Researcher: The target is 3-methyl-2-oxobutanoate hydroxymethyltransferase from Siphonobacter: MKKIVLTSVLGLSIFSVQAQQTEESAIRAVVDRLFEGMAKKDTNLVRSVFHPSARLQSAFVNRQGQPLLLSQSIDAFVKAIGSIPSDTNIEERLTSCEIRVDDRLATAWAFYEFYANKESSHKGVDAFQFYKTDQGWKIIQLSDTRRK

The starting design is a 93-residue minibinder: GVDEEELNRAKAELYDRLRDEFYLESFMVLAIVYGLQQIVKAIRSGKPADFTSMYELFPQLSDEAKKAILDFLERFKGKSKIAKELYEALKAM

This is the structural model for those sequences.
Amino acid sequence: MKKIVLTSVLGLSIFSVQAQQTEESAIRAVVDRLFEGMAKKDTNLVRSVFHPSARLQSAFVNRQGQPLLLSQSIDAFVKAIGSIPSDTNIEERLTSCEIRVDDRLATAWAFYEFYANKESSHKGVDAFQFYKTDQGWKIIQLSDTRRK
Amino acid sequence: GVDEEELNRAKAELYDRLRDEFYLESFMVLAIVYGLQQIVKAIRSGKPADFTSMYELFPQLSDEAKKAILDFLERFKGKSKIAKELYEALKAM
């Protein structure tokens, strides 16, 4: 009786960890597909990772020391990506990515470095929110910071 | 119409004034760059272009960035119906 109860509690803990890591892997794949779409300038792929209601924000301080918060729609972002010349290389690399999941909502707090034409341009944090649709996880908010 | 050399100089001056606002290399700021490209394209061609990104973003810009864009449009509003219409629309925001 006591051994069975202890084994059952331990088994539930193992299943909870596996379920959590399965969801985290699926969410990480969404982030990876975003960066792939950006690097390839594949506007269909970029659009596909976002929920239609998603917003993007950048929080930064300009060279004059003024704090700014810029918000843009997914349409504006996708158009911008599609306008990048084919000979311009862009790449975003994560240095860490912490994912938290609760039911159909998830977040990722990801440190990144951005490269333009293979030179480091800036770094910061990508703060993601995700919603699980019947078609999988989609980004509903992406906010970033940026610095040199 | 609009003189190509004058337009190119005005565009360069506009980008210089905006450089301090955005560090224009960030992909999250690329929508502003796209919006500016569409404005220049429309003034150069005399044909409509896609202004939705600029309409979305302009109200969120600093007073200095708004003034820079409006000064650019004002320079061409006597020479381009599109520049005049954009100037009035953005100024009313």

What does the site look like?

Modeller: On the binder's second helix, Phe27 nestles against target Met38, Phe77 and Phe114, Met28 lies on the target's strands, and Tyr34 covers a target helix. The third helix meets target Leu70 through Ser73, while the first helix and following loop reach toward target Arg63. All structures and binding effects here come from a predictive model, not from laboratory tests. Each variant is compared with the parent, the best design so far.

Researcher: Does I32V + Y34I in the binder help or hurt?

Modeller: It is predicted to hurt badly. In the second helix, Val32 gives up a marginal contact with target Leu70. Tyr34 spans target Lys79, Ala80 and Ser83, whereas Ile34 meets target Ser83 and Ile84. Losing the broad ring may matter, though the mutations are not separated.

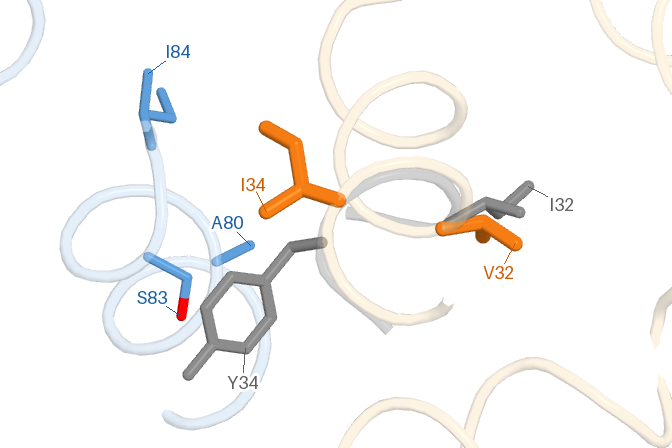
Y34I + I32V near target Ala80, Ser83 and Ile84, with the old binder laid onto the new pose, old side chains gray, new ones orange and target residues blue. Each close-up shows one of several predicted models, with close polar atoms joined by dashes; the description keeps to bonds found in a majority of the models.

Researcher: Would ordering V29S + Q37R give me a better binder?

Modeller: No, the prediction is an equivalent one. Both second-helix positions go from grazing the target to hydrogen bonding, Ser29 with target Arg146 and Arg37 with target Ser83's backbone. Such bonds may only repay the cost of displacing water. The parent stays.

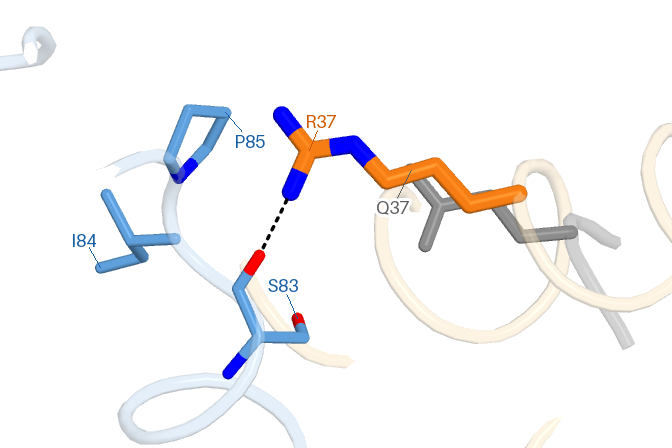
Q37R beside target Ser83, Ile84 and Pro85.

Researcher: Does D20P + A31L weaken or strengthen the association?

Modeller: It greatly weakens the predicted association. No reliable pose emerges, so the new contacts are unknown. Proline could disturb the first helix where Asp20 bonds to target Arg63's backbone, and leucine could crowd target Ala76, where Ala31 fits.

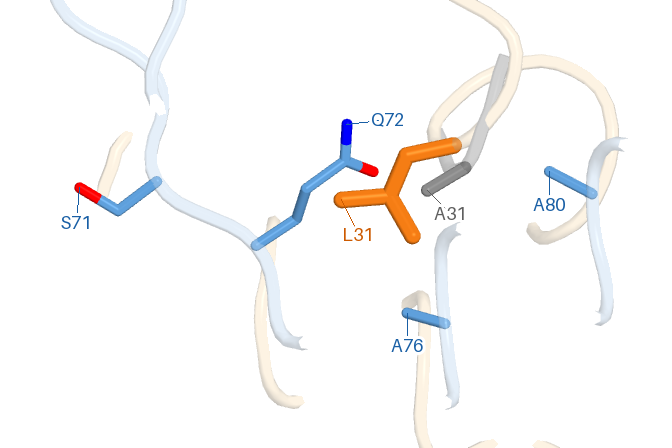
A31L with target Ser71, Gln72, Ala76 and Ala80.

Researcher: True or false: F22G + S53V would favor binding.

Modeller: True, as modelled, and this becomes the parent. Loop residue 22 trades packing against target Phe60 for a backbone hydrogen bond to target Arg146, while binder Tyr23 settles onto target Phe60 and Leu68. Glycine's flexibility may permit that rearrangement. In the third helix, Val53 rests on target Ala76, which serine hardly reaches.

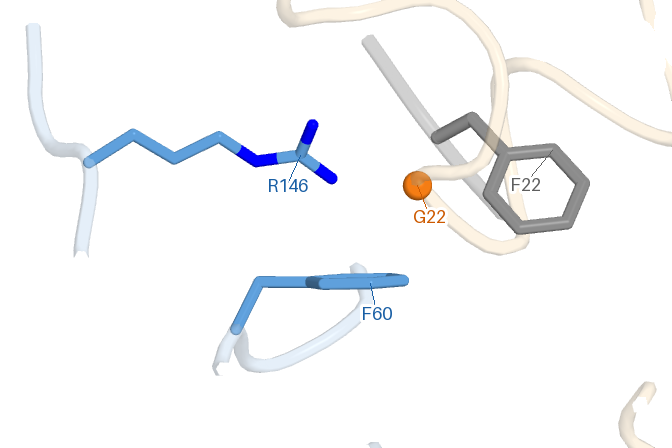
F22G with target Phe60 and Arg146.

Researcher: Does V53L + L57H improve complementarity?

Modeller: No, computed binding worsens. Leu53 keeps target Ala76 and adds target Lys79, but binder Ala31 loses its contact with that alanine. His57 retains target Gln72 while dropping target Leu70, suggesting a loss of useful nonpolar packing.

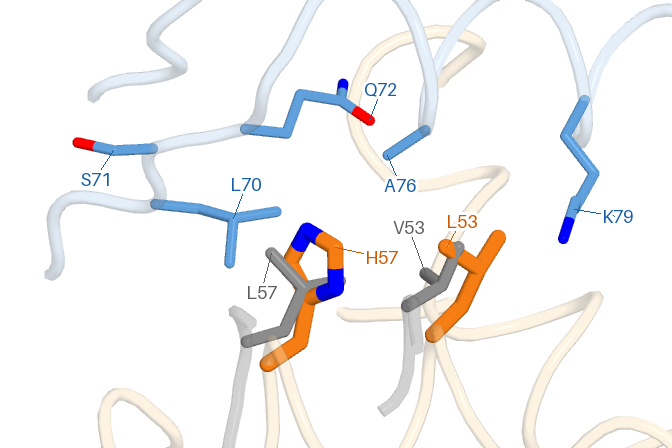
L57H + V53L with target Leu70, Ser71, Gln72, Ala76 and Lys79.

Researcher: Does M28R + G46D help or hurt?

Modeller: Neither, in the prediction, so neither is kept. Arg28 exchanges methionine's packing against target Leu56 for salt bridges with target Glu92, Asp126 and Asp144. The cost of burying charge may cancel the gain. Loop position 46 makes no lasting contact either way.

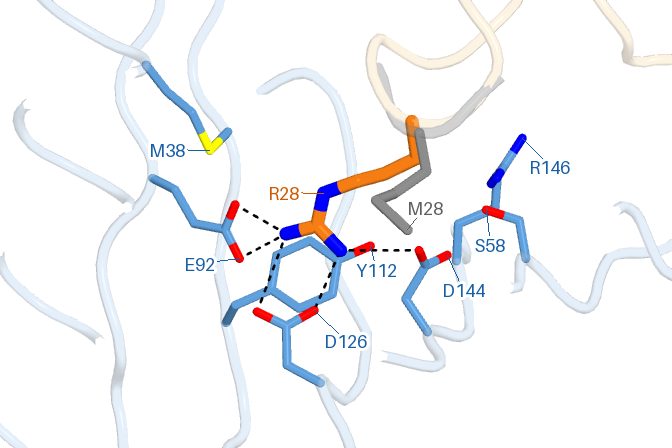
M28R among target residues including Glu92, Asp126 and Asp144.

Researcher: Would L30F + L61Y be a better binder to order?

Modeller: No, expect a worse one. Phe30 keeps target Ile84 and reaches target Phe114, which binder Phe27 loses, so the two binder rings may compete. In a loop, Tyr61 loses leucine's faint contact with target Leu70.

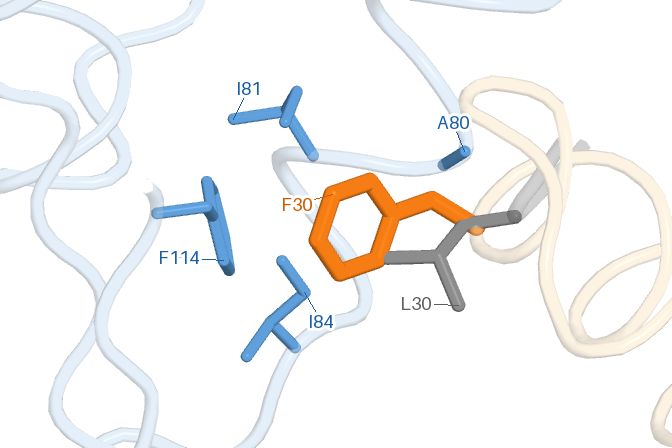
L30F with target Ala80, Ile81, Ile84 and Phe114.

Researcher: Does Y34P + L57Y loosen or tighten the association?

Modeller: It loosens it greatly in the model, and the pose shifts. Pro34 touches target Ala80 in place of target Lys79 and Ser83, and probably distorts the second helix. Tyr57 adds a hydrogen bond to target Gln72, but binder Asp20, Gly22 and Tyr23 all lose contacts.

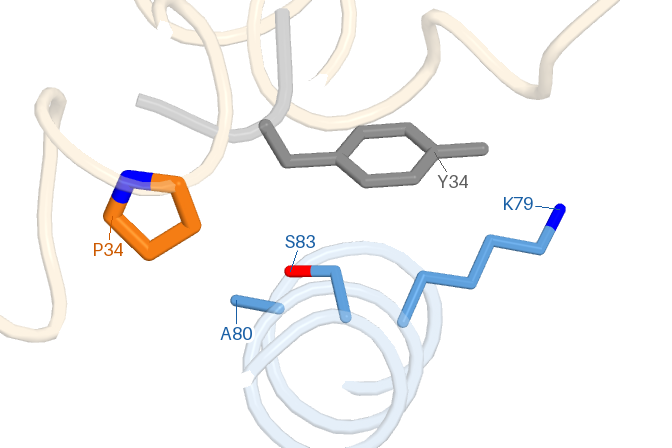
Y34P facing target Lys79, Ala80 and Ser83.

Researcher: True or false: Y23V + S26D would favor binding.

Modeller: False; it is predicted to disfavor binding. In the loop, Asp26 keeps target Arg146 and adds a hydrogen bond to target His122. Val23, however, seems too short to replace tyrosine against target Phe60 and Leu68.

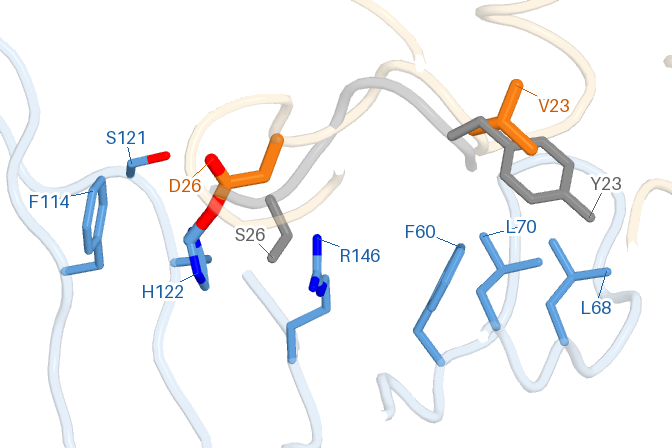
S26D + Y23V near target Phe60, Leu68, His122 and Arg146.

Researcher: Does T52S + A89K improve the fit?

Modeller: Predicted binding improves, and both mutations join the parent. The contacts do not explain why: Ser52 in the third helix bonds to target Lys79 just as threonine does, and position 89 in the fifth has no stable target contact before or after.

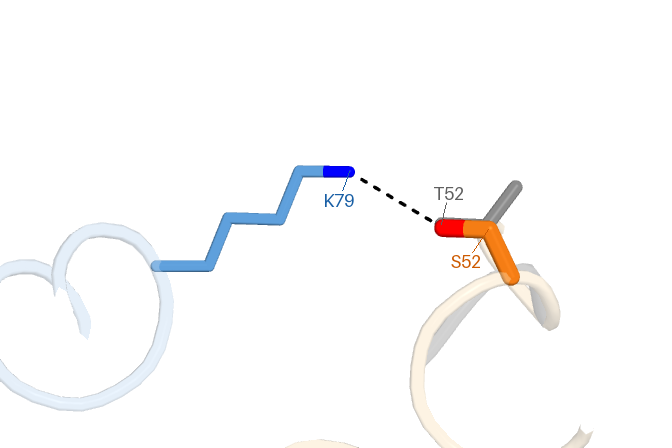
T52S beside target Lys79.

Researcher: Is Y23M + M28Q a help or a hindrance?

Modeller: A hindrance, by prediction. Met23 loses the ring's contacts with target Phe60 and Leu68. Gln28 touches target Leu70 but abandons target Leu56, Gln57 and Asp144, along with the backbone bond to target Gln72. Either loss could be responsible.

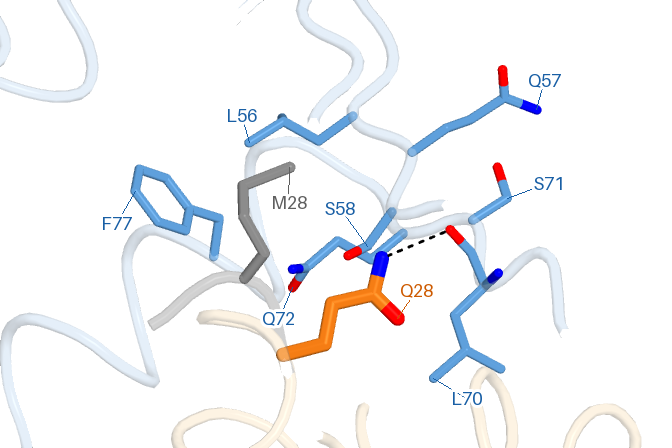
M28Q near target Leu56, Gln57, Leu70 and Gln72.

Researcher: Would ordering S26P + Q60H get me a better binder?

Modeller: No, a far worse one is expected. Pro26 meets target Ser121 instead of target His122 and Arg146, and neighboring binder Phe27 loses target Met38 and Phe77, perhaps because proline constrains the loop. In the third helix, His60 lacks glutamine's hydrogen bond to target Ser71's backbone.

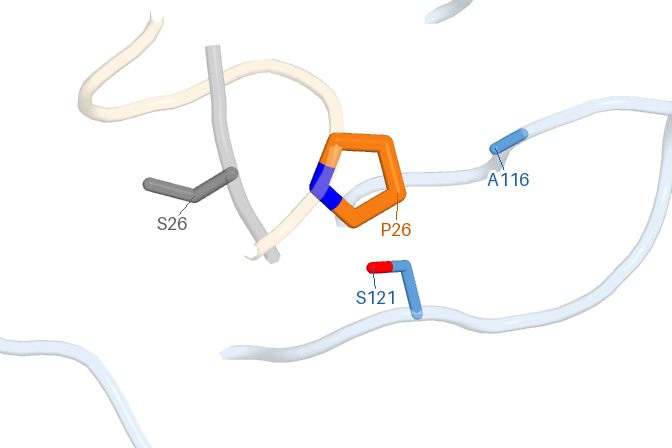
S26P near target Ala116 and Ser121, with the old binder laid onto the new pose.

Researcher: Does D20K + E21Q weaken or strengthen the association?

Modeller: It weakens the computed association. Lys20 forfeits aspartate's salt bridge and backbone bond with target Arg63, plausibly because like charges repel. Next to it in the first helix, residue 21 switches its hydrogen bond from target Asn62 to target Gln64.

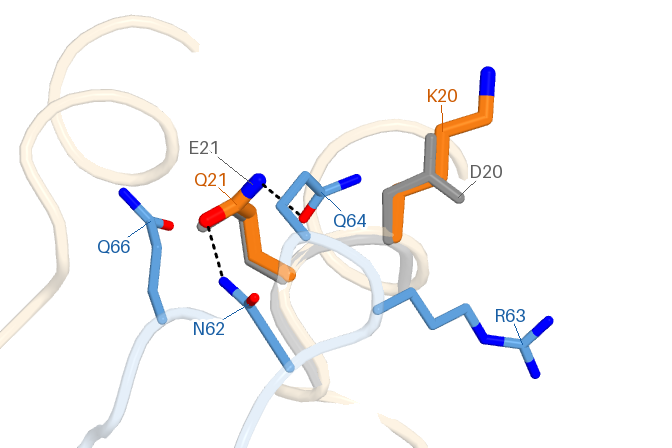
E21Q + D20K with target Asn62, Arg63, Gln64 and Gln66.

Researcher: True or false: V29D + L30W would favor binding.

Modeller: True, according to the prediction, and it becomes the parent. Asp29 replaces valine's packing against target Phe60, Leu70 and Arg146 with a salt bridge to that arginine. Trp30 keeps target Ile84 and hydrogen bonds to target Ser83 and the backbone of target Ala80. Its ring NH offers a donor that leucine and phenylalanine side chains lack, although either mutation could supply the gain.

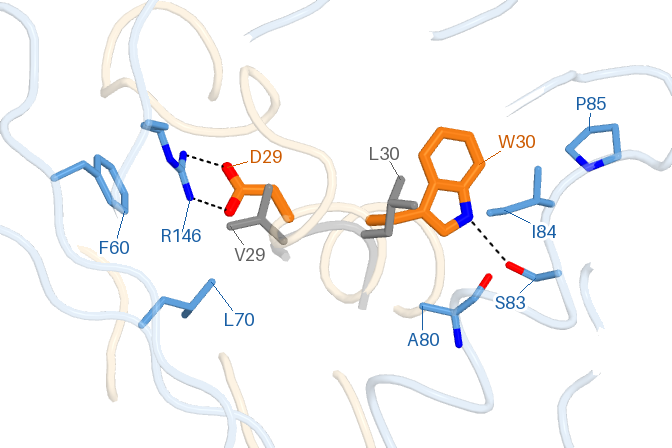
L30W + V29D near target Ala80, Ser83, Ile84 and Arg146.

Researcher: Does D20Q + L57Y make the interface more complementary?

Modeller: No, modelled binding worsens. Neutral Gln20 loses the salt bridge to target Arg63. Tyr57 keeps target Leu70 and bonds to target Gln72, but binder Ile32 comes off that leucine. The added bond apparently cannot offset the losses.

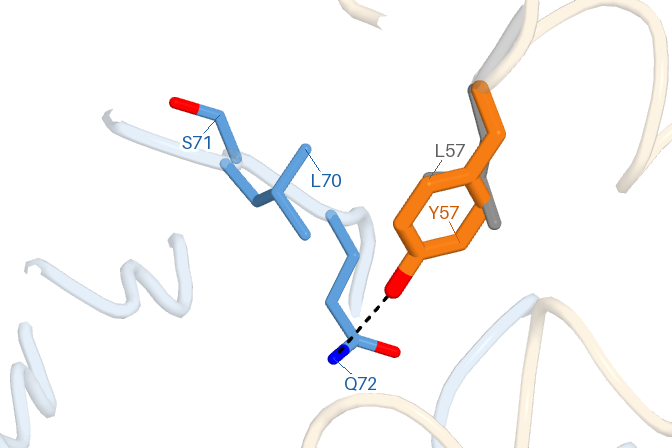
L57Y beside target Leu70, Ser71 and Gln72.

Researcher: Does Y34G + D50P help or hurt?

Modeller: It hurts predicted binding severely. Gly34 removes the ring covering target Lys79, Ala80 and Ser83, and may destabilize its own helix. Loop residue Pro50 loses aspartate's salt bridge to target Lys79. Binder Phe27 also slips away from target Ile81, Ile84 and Ile90.

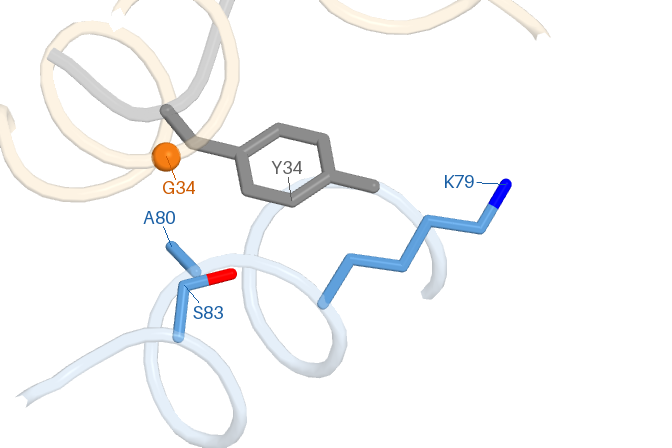
Y34G facing target Lys79, Ala80 and Ser83.

Researcher: Which design is best overall?

Modeller: The one carrying F22G + V29D + L30W + T52S + S53V + A89K, predicted to bind far better than the start, with a confidently modelled interface: GVDEEELNRAKAELYDRLRDEGYLESFMDWAIVYGLQQIVKAIRSGKPADFSVMYELFPQLSDEAKKAILDFLERFKGKSKIAKELYEKLKAM

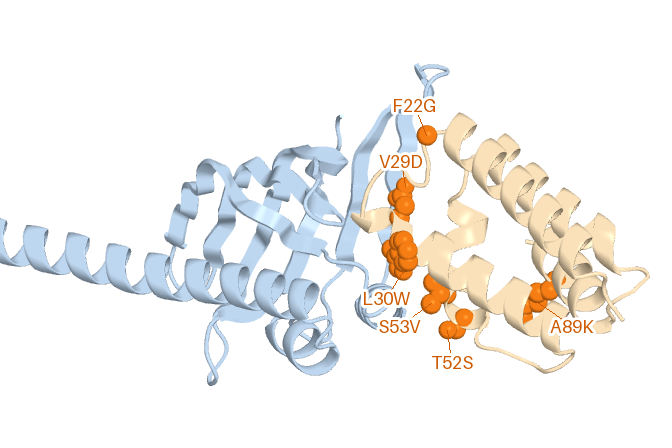
The final complex, with the target pale blue, the binder pale orange and side chains that differ from the start as orange spheres.

Researcher: What does this target want from a binder?

Modeller: The predictions favor a nonpolar center on the binder's second helix: Phe27 in the hydrophobic pocket around target Phe77 and Phe114, with large aromatics, Trp30 and Tyr34, against the target helix bearing Ala80. Binder position 28 suits a long side chain, methionine or arginine. Around that center, they favor flexible Gly22, aromatic Tyr23 on target Phe60 and Leu68, compact Val53 on target Ala76, and Leu57 on target Leu70.

They also favor acids facing the target's positive charges: binder Asp20, Asp29 and Asp50 pair with target Arg63, Arg146 and Lys79, respectively. Binder Ser26, Ser52, Glu56 and Gln60 add hydrogen bonds.

The predictions disfavor variants that remove the binder's rings at 23 or 34, lose the acid at 20, or put proline at the interface. Because the mutations come in pairs, these single-position preferences remain inferences, but an extra polar contact often fails to make up for lost packing.